# Substitutions in an antibody Fv against a DNA ligase adenylation domain

The target was an NAD-dependent DNA ligase adenylation domain-containing protein from Gammaproteobacteria. Its site centered on two helices and the loop between them, flanked by another loop and a helix near the C-terminus. All structures and binding effects described here were predicted by computation, and none was measured in the laboratory.

Target sequence: MPNDAGSPVELIRRRRAQMLIHSYLYYWMGVTIVSDHQWQDWANELRDLQQQHPAPVGFYDEEFKDWTGDTGMHLPRDPWVMSKAQYIQRLFEMRN

Starting Fv: VH: QITLKESGPTLVKPTQTLTLTCTFSGFSLSTDDARVSWIRQPPGKALEWLASIFVFDVKFYNPSLKSRLTVTKDTSKNQVVLTMTNMDPVDTATYYCARRHRFKIDYWGQGTLVTVSS VL: DIQMTQSPSSLSTSVGDRVTITCRASQDVSDILAWYQQKPGKAPKLLIYDATSLQSGVASRFSGSGSGTDFTFTISSLQPEDVATYFCQQLRYAHLTFGQGTKLEIK

Here is the predicted structure of the unmutated complex.
């Protein structure tokens, strides 16, 4: 059974969100919330899911069409990504 | 093979501006997922991060030193330049440049000792 | 900023002994922590990243453990070439901070 329960489409959307948010945190805010191995596991899983389910999922399809899992440095930083990254950082700072 | 090397003056007088250059090879700030960081170590003391610069000209500075620091890059020369104003004897340290790839700092220059005295 | 506190500040032990060094962060840094070896007059050398992952080319006698605020670095069997200062570093925040170091000697 999938660890996150749900359709492949839902899991692809979640992994794309994770790549977007954590890449923005790292490259533009200078914050690393997840470890390298956790980021890489998500990145590899997304690559494999997209190969198994190549159809569009309606969530950053163009930006992830050539996703290899190597880096998030070229991922977009639109208002949604920026807002989610800032929210996640605020949650992290409140726990500390 | 990835290498970094610091260059610049080894003796600076108080109030002068220090300019250090990091020349690197084996990676590109134009295309690679890497950043170059400046880190210093006063004799017998802990390492202190100063500044970092990314491929997209994204820069981060140590907040306690930000007013004195400028980091720039020249991608055509594979160089990163640190400028630190108003030097003081407490700034005497070995200055390193280092490469951060993702979540680790995996390559360091040899360091250059900068002494600040009259 | 995040204070990184190491213990002990120095340690003298024998070849073949197990060495343990601890590092405490003033705030949760998850597992985004590195350990370095530094010999006199040399740049730091990365040994451990992500708290537990061994850097390529580093001997398997070196290991790390912990998460959050409490971390441990271990040398399973001390070798003569391991005489150095060891320190931890958090990489979770833009303001990178380092432990003050532990000087390891052979008695």
């Amino acid at each position: 059974m999938p660890n996150d329960a749900g359709s492949p489409v839902e899991l692809i959307r979640r992994r794309r969100a994770q790549m977007l948010i954590h890449s923005y945190l790292y490259y533009w805010m200078g914050v690393t919330i997840v470890s390298d191995h956790q980021w890489q596991d998500w990145a590899n899983e997304l690559r494999d899911l997209q190969q198994q389910h190549p159809a569009p999922v309606g969530f950053y399809d163009e930006e992830f069409k050539d996703w290899t899992g190597d880096t998030g440095m070229h991922l977009p930083r639109d208002p949604w990504v920026m807002s989610k990254a800032q929210y996640i950082q605020r949650l992290f700072e409140m726990r500390n | 093979q990835i290498t970094l090397k610091e260059s610049g003056p080894t003796l600076v007088k108080p109030t002068q501006t220090l300019t250090l250059t990091c020349t690197f090879s084996g990676f590109s700030l134009s295309t690679d997922d890497a950043r170059v960081s400046w880190i210093r170590q006063p004799p017998g003391k802990a390492l202190e991060w100063l500044a970092s610069i990314f491929v997209f000209d994204v820069k981060f500075y140590n907040p306690s030193l930000k007013s004195r620091l400028t980091v720039t890059k020249d991608t055509s020369k594979n160089q990163v330049v640190l400028t630190m104003t108003n030097m003081d004897p407490v700034d005497t340290a070995t200055y390193y440049c280092a490469r951060r790839h993702r979540f680790k700092i995996d390559y360091w220059g040899q360091g250059t000792l900068v002494t600040v005295s009259s | 900023d995040i204070q990184m506190t190491q213990s002990p500040s120095s340690l003298s032990t024998s070849v073949g002994d197990r060495v343990t060094i601890t590092c405490r962060a003033s705030q949760d840094v998850s597992d985004i922590l590195a350990w370095y070896q530094q010999k006199p007059g040399k740049a730091p050398k990365l040994l451990i990243y992500d708290a537990t992952s061994l850097q390529s080319g580093v001997a398997s006698r070196f290991s790390g453990s912990g998460s959050g605020t409490d971390f441990t670095f271990t040398i399973s069997s001390l070798q003569p070439e391991d005489v150095a200062t060891y320190f931890c570093q958090q990489l979770r925040y833009a303001h990178l901070t380092f432990g003050q170091g532990t000087k390891l000697e052979i008695k």

Residues were numbered sequentially along each chain. On the target, Y26, Y27, W28 and M29 formed a largely aromatic patch, joined by the G30–S35 loop to a helix bearing D36, W39 and Q40. Target M73 and F92 lay on the flanks. Each mutant was built from, and compared with, the best design up to that point, called the template.

## The aromatic patch and the target D36 helix

The verdict on heavy-chain F54L with light-chain I32W was severely impaired predicted binding. In the template, heavy-chain F54 in CDR-H2 lay against target Y26 and Y27, while light-chain I32 in CDR-L1 covered target T32, I33 and V34. The mutant had no reliable pose, so lost aromatic packing and crowding by tryptophan both remained possible causes.

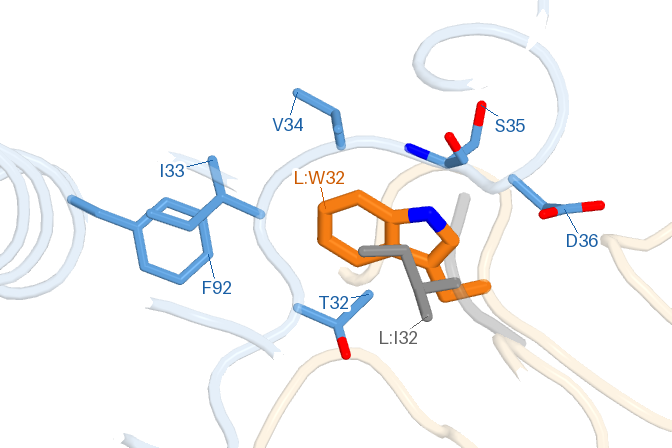
Light-chain I32W is shown near target T32, I33 and V34, with the old side chain gray, the new one orange and target residues blue. In every panel, a dashed line is a polar contact in that particular model; only those that persist from model to model count as bonds in the text.

The heavy-chain R102K substitution reduced predicted affinity. This CDR-H3 arginine formed a salt bridge with target D36, rested on W39, and hydrogen-bonded to Q40 and the D70 backbone. The mutant's geometry was uncertain, but because lysine retained the charge, the loss suggested a role for the broad, flat guanidinium group.

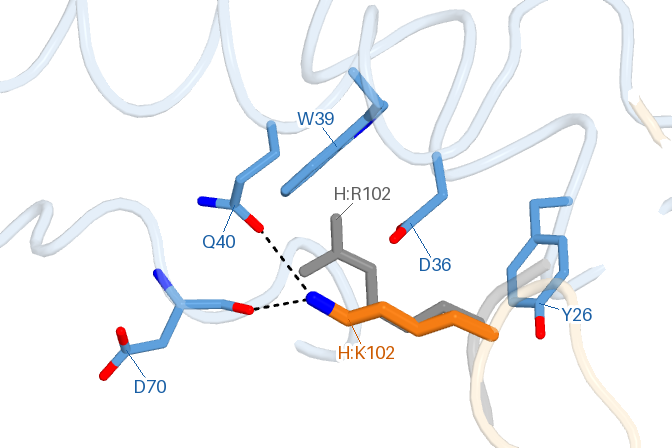
Heavy-chain R102K is shown with target D36, W39, Q40 and D70.

The form carrying heavy-chain F54W and light-chain S30R was computed to perform far worse than the template. It enlarged the ring facing target Y26 and Y27 and placed a long cation where serine had only grazed target I33. Either might have been hard to accommodate, but no dependable structure was obtained.

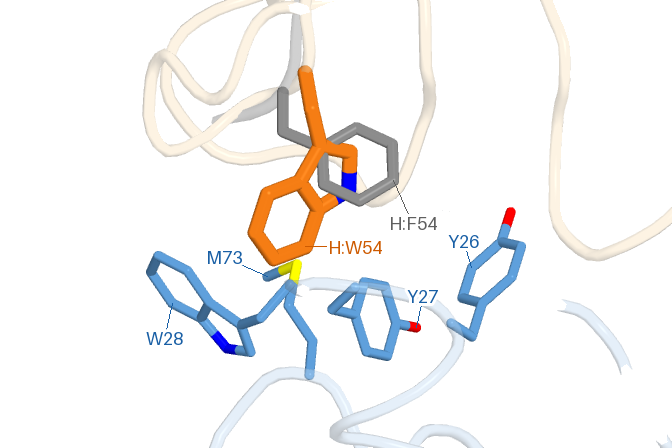
Heavy-chain F54W is shown with target Y26, Y27, W28 and M73.

Adding heavy-chain F103R and light-chain Y93W was expected to make binding weaker. Heavy-chain F103 had sat among target Y26, T32, S35, D36 and W39, whereas light-chain Y93 in CDR-L3 scarcely reached target G30 and N96. The mutant could not be placed with confidence, and the two effects were not separated.

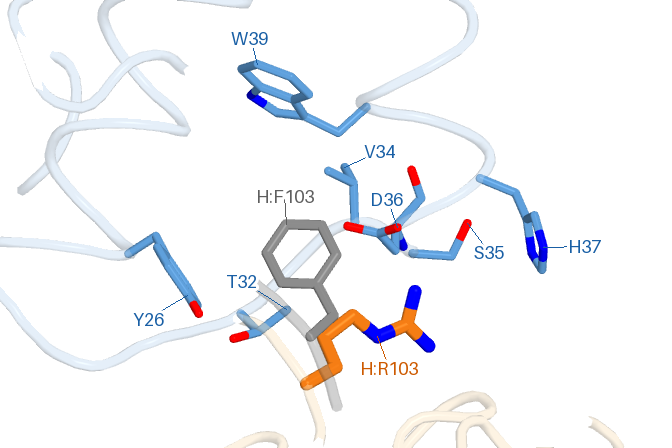
Heavy-chain F103R is shown with target Y26, T32, D36 and W39.

Heavy-chain D32E/R102K was predicted to weaken binding. Heavy-chain D32 in CDR-H1 had made only marginal contact with target M73. No trustworthy pose emerged, but the result resembled that of R102K alone, suggesting that the longer acid did not compensate for the missing arginine.

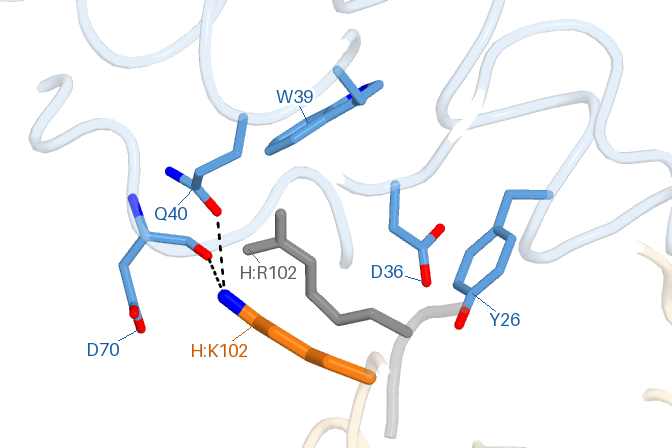
Heavy-chain R102K is shown with target Y26, D36, W39 and Q40.

## The light chain along the central loop

When light-chain I32V/D50L was modeled, the complex was greatly destabilized. Light-chain D50 in CDR-L2 had hydrogen-bonded to the backbone of target D36 and H37, despite the like charge of D36. Leucine would remove both the repulsion and those bonds, while valine would offer less surface to the target loop. Without a credible pose, the cause remained unresolved.

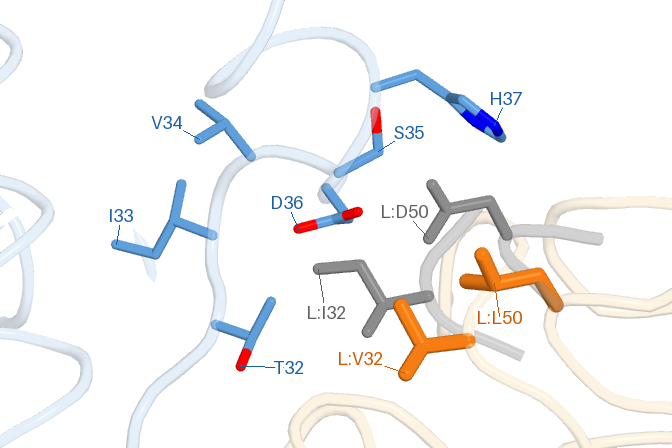
Light-chain I32V/D50L is shown along target T32 through H37.

For light-chain I32S/R92A, the predicted verdict was an improved binder, and this mutant became the template. Light-chain S32 exchanged nonpolar packing for a hydrogen bond to the target T32 backbone. Light-chain A92 kept the main-chain bond to target T32, gave up contact with target F92, and removed a positive charge near target R95.

Nearby, light-chain S30 gained packing and a backbone hydrogen bond at target I33, and light-chain D28 reached target F92. Some heavy-chain contacts lapsed, including that of F54 with target Y26 and that of R102 with target D70. Closer polar pairing with the loop and reduced repulsion were both plausible explanations, but neither substitution was tested alone.

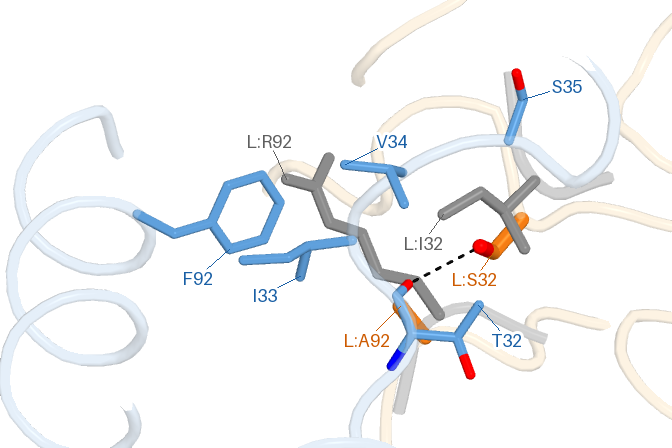
Light-chain I32S/R92A is shown with target T32, I33, V34 and F92.

## Heavy-chain loops from target M73 to D36

The heavy-chain H101Y/R102H form was computed to perform far worse than the template. Heavy-chain H101 had only brushed target Y26. At position 102, a shorter, mostly neutral histidine was unlikely to reproduce arginine's bonds to target D36 and Q40, although the pose was unreliable and the tyrosine may also have contributed.

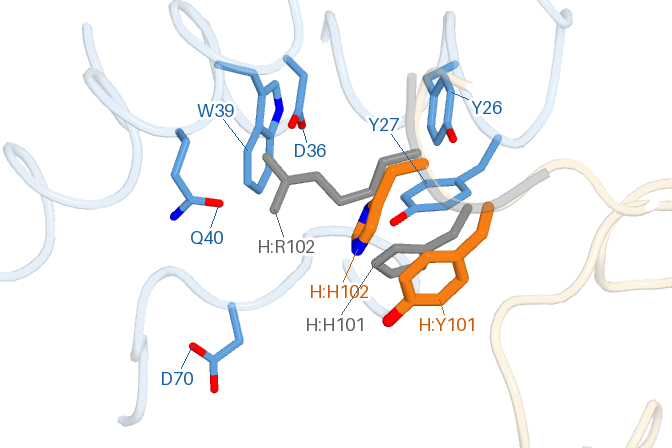
Heavy-chain H101Y/R102H is shown with target Y26, D36, W39 and Q40.

Adding heavy-chain D32W was expected to make binding much weaker. The aspartate had minimal contact with target M73, and the mutant had no well-defined pose, so contacts did not explain the loss. An effect on the shape of CDR-H1 was one possibility.

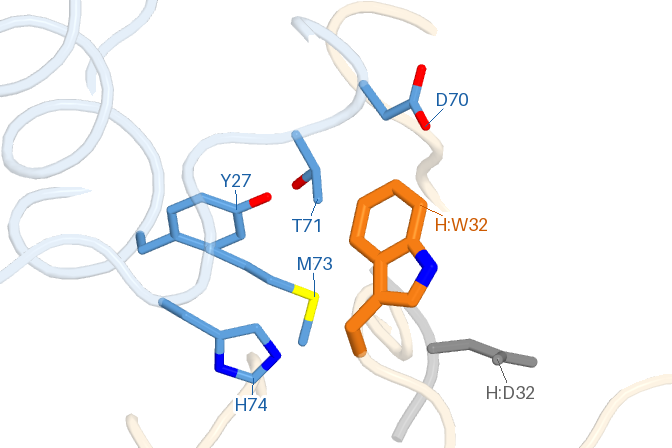
Heavy-chain D32W is overlaid on the template's pose near target Y27, T71 and M73.

Heavy-chain T31D/F103R was predicted to weaken binding sharply. Heavy-chain T31 lay at the fringe near target M73, while heavy-chain F103 contacted target T32, S35, D36 and W39. The central position seemed the likelier source of the loss, but the mutant's arrangement was undetermined.

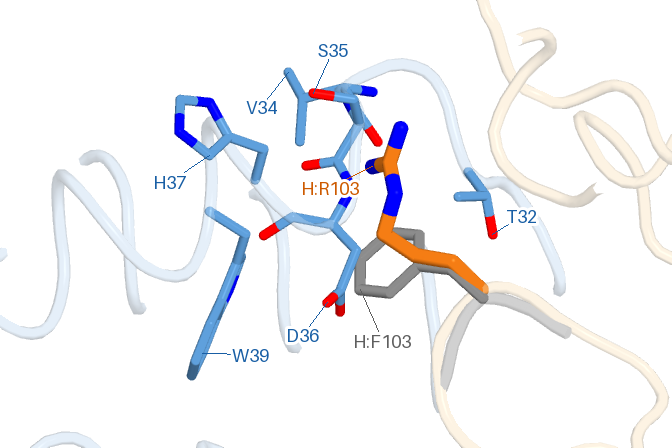
Heavy-chain F103R is overlaid on the template's pose near target T32, D36 and W39.

When heavy-chain F103R was modeled alone, the complex was strongly destabilized. The substitution was therefore sufficient for a large loss, despite the nearby acid of target D36. No firm pose was available, but a long, charged side chain may have fitted poorly next to heavy-chain R102, which already paired with that acid.

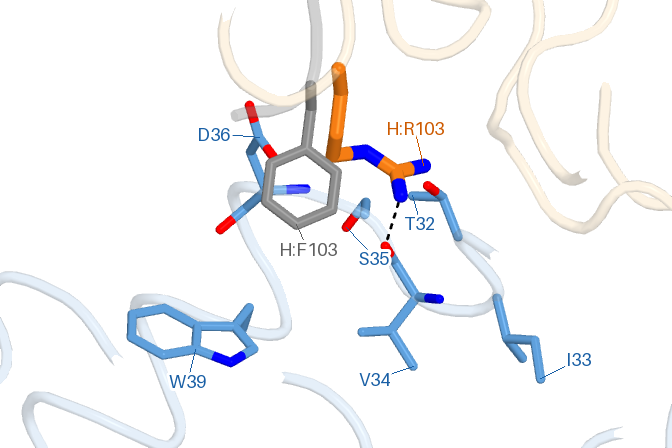
Heavy-chain F103R is shown with target T32, S35, D36 and W39.

The verdict on heavy-chain F56W/F103R was greatly impaired predicted binding. Heavy-chain F56 had rested against target W28 and M73. Because F103R was already highly unfavorable by itself and this mutant had no settled pose, little could be inferred about tryptophan at position 56.

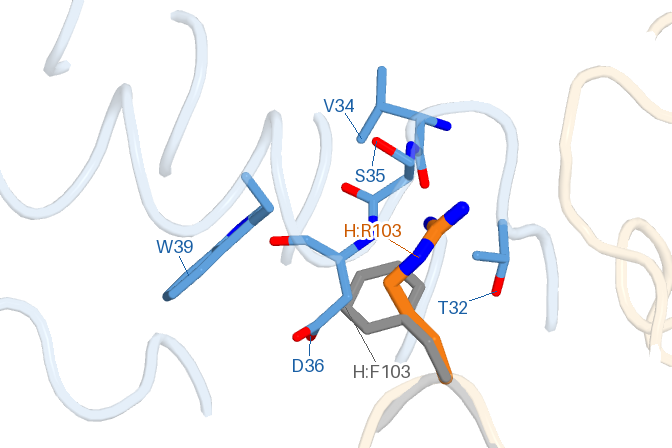
Heavy-chain F103R is overlaid on the template's pose beside target V34, S35 and D36.

The heavy-chain F103T substitution enhanced predicted affinity and was carried into the template. Of the ring's contacts, threonine retained only that with target D36. Heavy-chain R102 now also packed against D36 and recovered its bond to the target D70 backbone, while light-chain D50 lost its packing on D36. A smaller neighbor may have allowed the arginine to seat better.

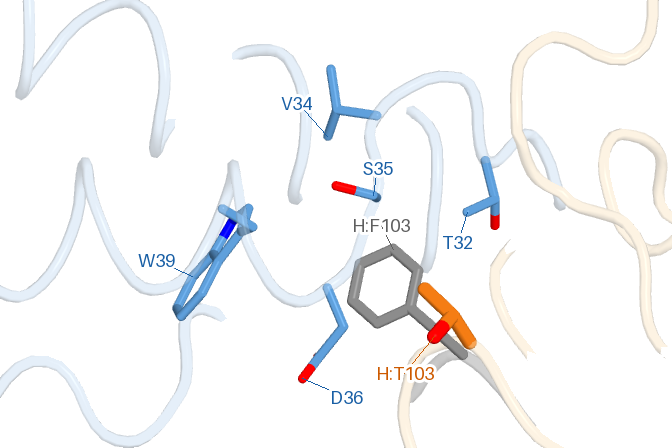
Heavy-chain F103T is shown with target T32, S35, D36 and W39.

The heavy-chain F54N form was computed to outperform the template and replaced it. Phenylalanine had leaned on target Y27, whereas asparagine hydrogen-bonded to that residue's backbone. Satisfying a main-chain polar group apparently outweighed the ring contact, even though heavy-chain D33 lost a hydrogen bond to target T71 and light-chain Y93 lost contact with target V31.

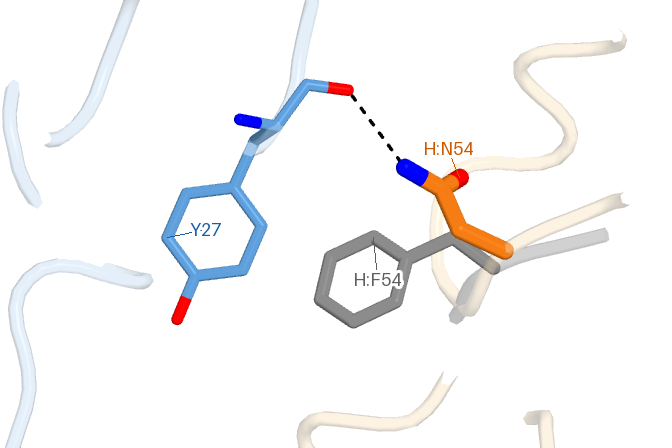
Heavy-chain F54N is shown with target Y27.

## Both chains around target D36

Adding light-chain D50Y was expected to make binding much weaker. Aspartate had touched target S35 and bonded to the D36 backbone; tyrosine instead lay against D36 and bonded to its side chain. Although some contacts appeared elsewhere, hydrogen bonds were lost between heavy-chain R100 and target T32, and between light-chain S30 and target I33. The bulky ring may have disturbed the fit along the central loop.

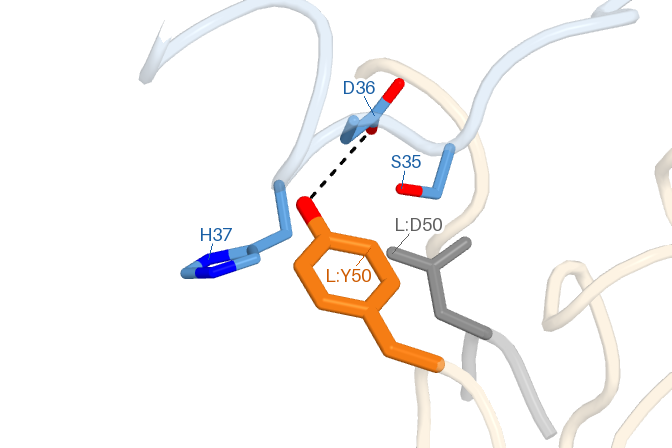
Light-chain D50Y is shown with target S35, D36 and H37.

Heavy-chain F56T/R102K was predicted to weaken binding greatly. Heavy-chain T56 still contacted target Y27 and W28 and added a bond to the Y27 backbone, but no longer reached M73. Heavy-chain K102 preserved the salt bridge to target D36 while losing W39 and Q40. This supported the inference that charge alone was insufficient at position 102, although the share due to F56T was not isolated.

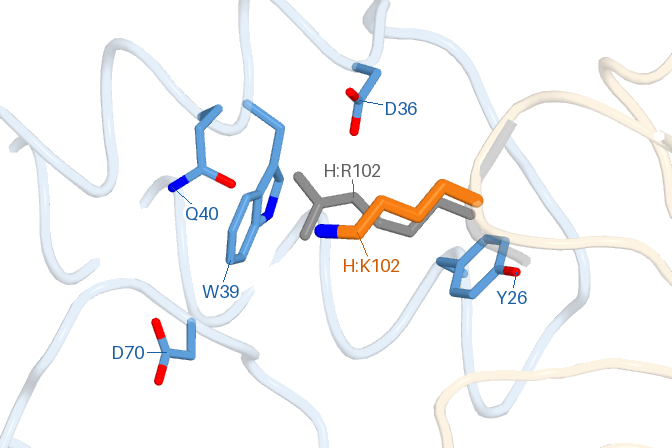
Heavy-chain R102K is shown with target D36, W39 and Q40.

When heavy-chain R102L and light-chain Y93F were modeled together, the complex was destabilized. Leucine kept the main-chain bond to target Y26 and packed against Y26 and D36, but lacked the salt bridge and the contacts with W39 and Q40. Light-chain F93 met target F92 and E93 as tyrosine had, which made removal of the arginine the more probable cause.

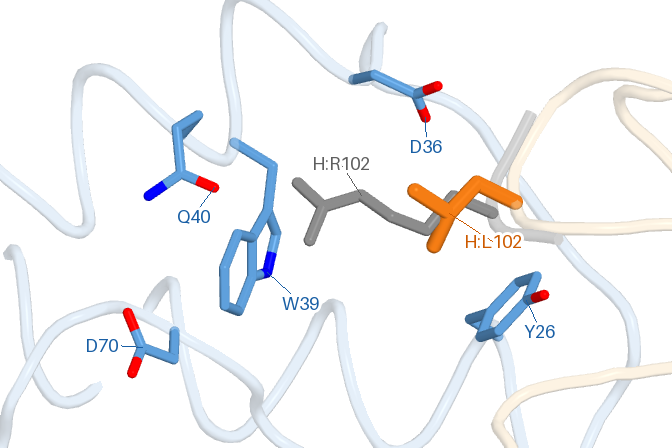
Heavy-chain R102L is shown with target Y26, D36, W39 and Q40.

For heavy-chain T103S, the predicted verdict was a roughly equivalent binder, and the template retained threonine. Serine only skimmed target T32 and D36, and light-chain D50 came close to the like charge of D36. Threonine's packing therefore appeared to contribute little, consistent with small size being the useful property here.

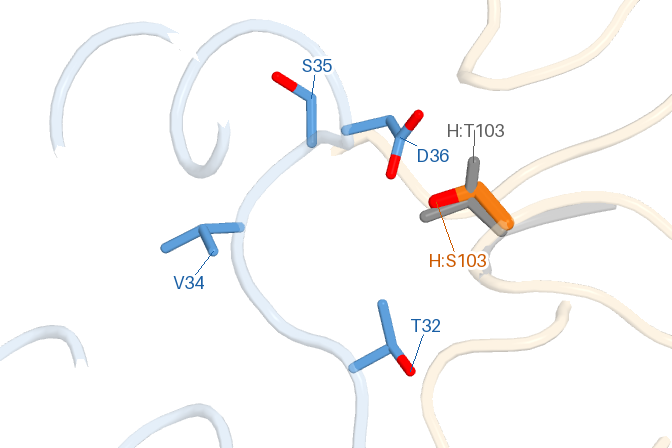
Heavy-chain T103S is shown with target T32, V34, S35 and D36.

## The complete interface

The best design combined heavy-chain F54N/F103T with light-chain I32S/R92A. It was predicted to bind far better than the starting Fv, and its interface was modeled with confidence.

Final Fv: VH: QITLKESGPTLVKPTQTLTLTCTFSGFSLSTDDARVSWIRQPPGKALEWLASINVFDVKFYNPSLKSRLTVTKDTSKNQVVLTMTNMDPVDTATYYCARRHRTKIDYWGQGTLVTVSS VL: DIQMTQSPSSLSTSVGDRVTITCRASQDVSDSLAWYQQKPGKAPKLLIYDATSLQSGVASRFSGSGSGTDFTFTISSLQPEDVATYFCQQLAYAHLTFGQGTKLEIK

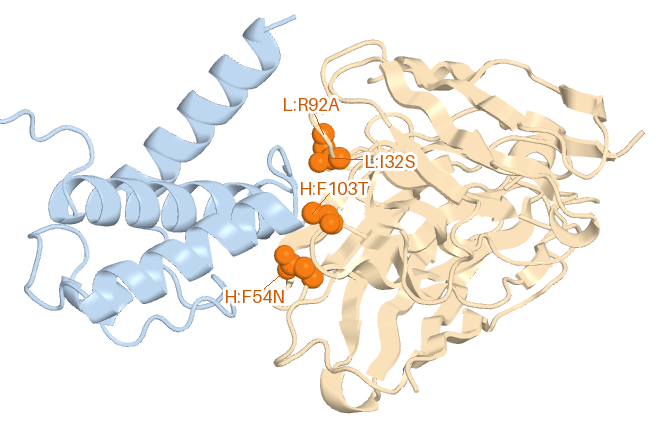
The final complex is shown with the target pale blue, the binder pale orange and side chains that differ from the start as orange spheres.

At the target D36 helix, the predictions favored arginine at heavy-chain 102, where it engaged target D36, W39 and Q40 together, with a small threonine or serine at heavy-chain 103. At the aromatic patch, they favored asparagine at heavy-chain 54 for bonding to the target Y27 backbone. Heavy-chain V55, F56, V58 and F60 supplied nonpolar cover over target W28, M29 and M73, although none was varied alone.

Along the central loop, the favored design used compact side chains and hydrogen bonds to the target backbone. Light-chain S30, S32 and D50 bonded through their side chains, and light-chain A92 and A94 through their main chains, with position 92 presenting no positive charge to target R95.

The predictions argued against replacing heavy-chain R102, even with lysine, and against arginine at heavy-chain 103, tryptophan at heavy-chain 32 and tyrosine at light-chain 50. Overall, they favored small residues paired with the target backbone around a central arginine, and gave no support for adding bulk.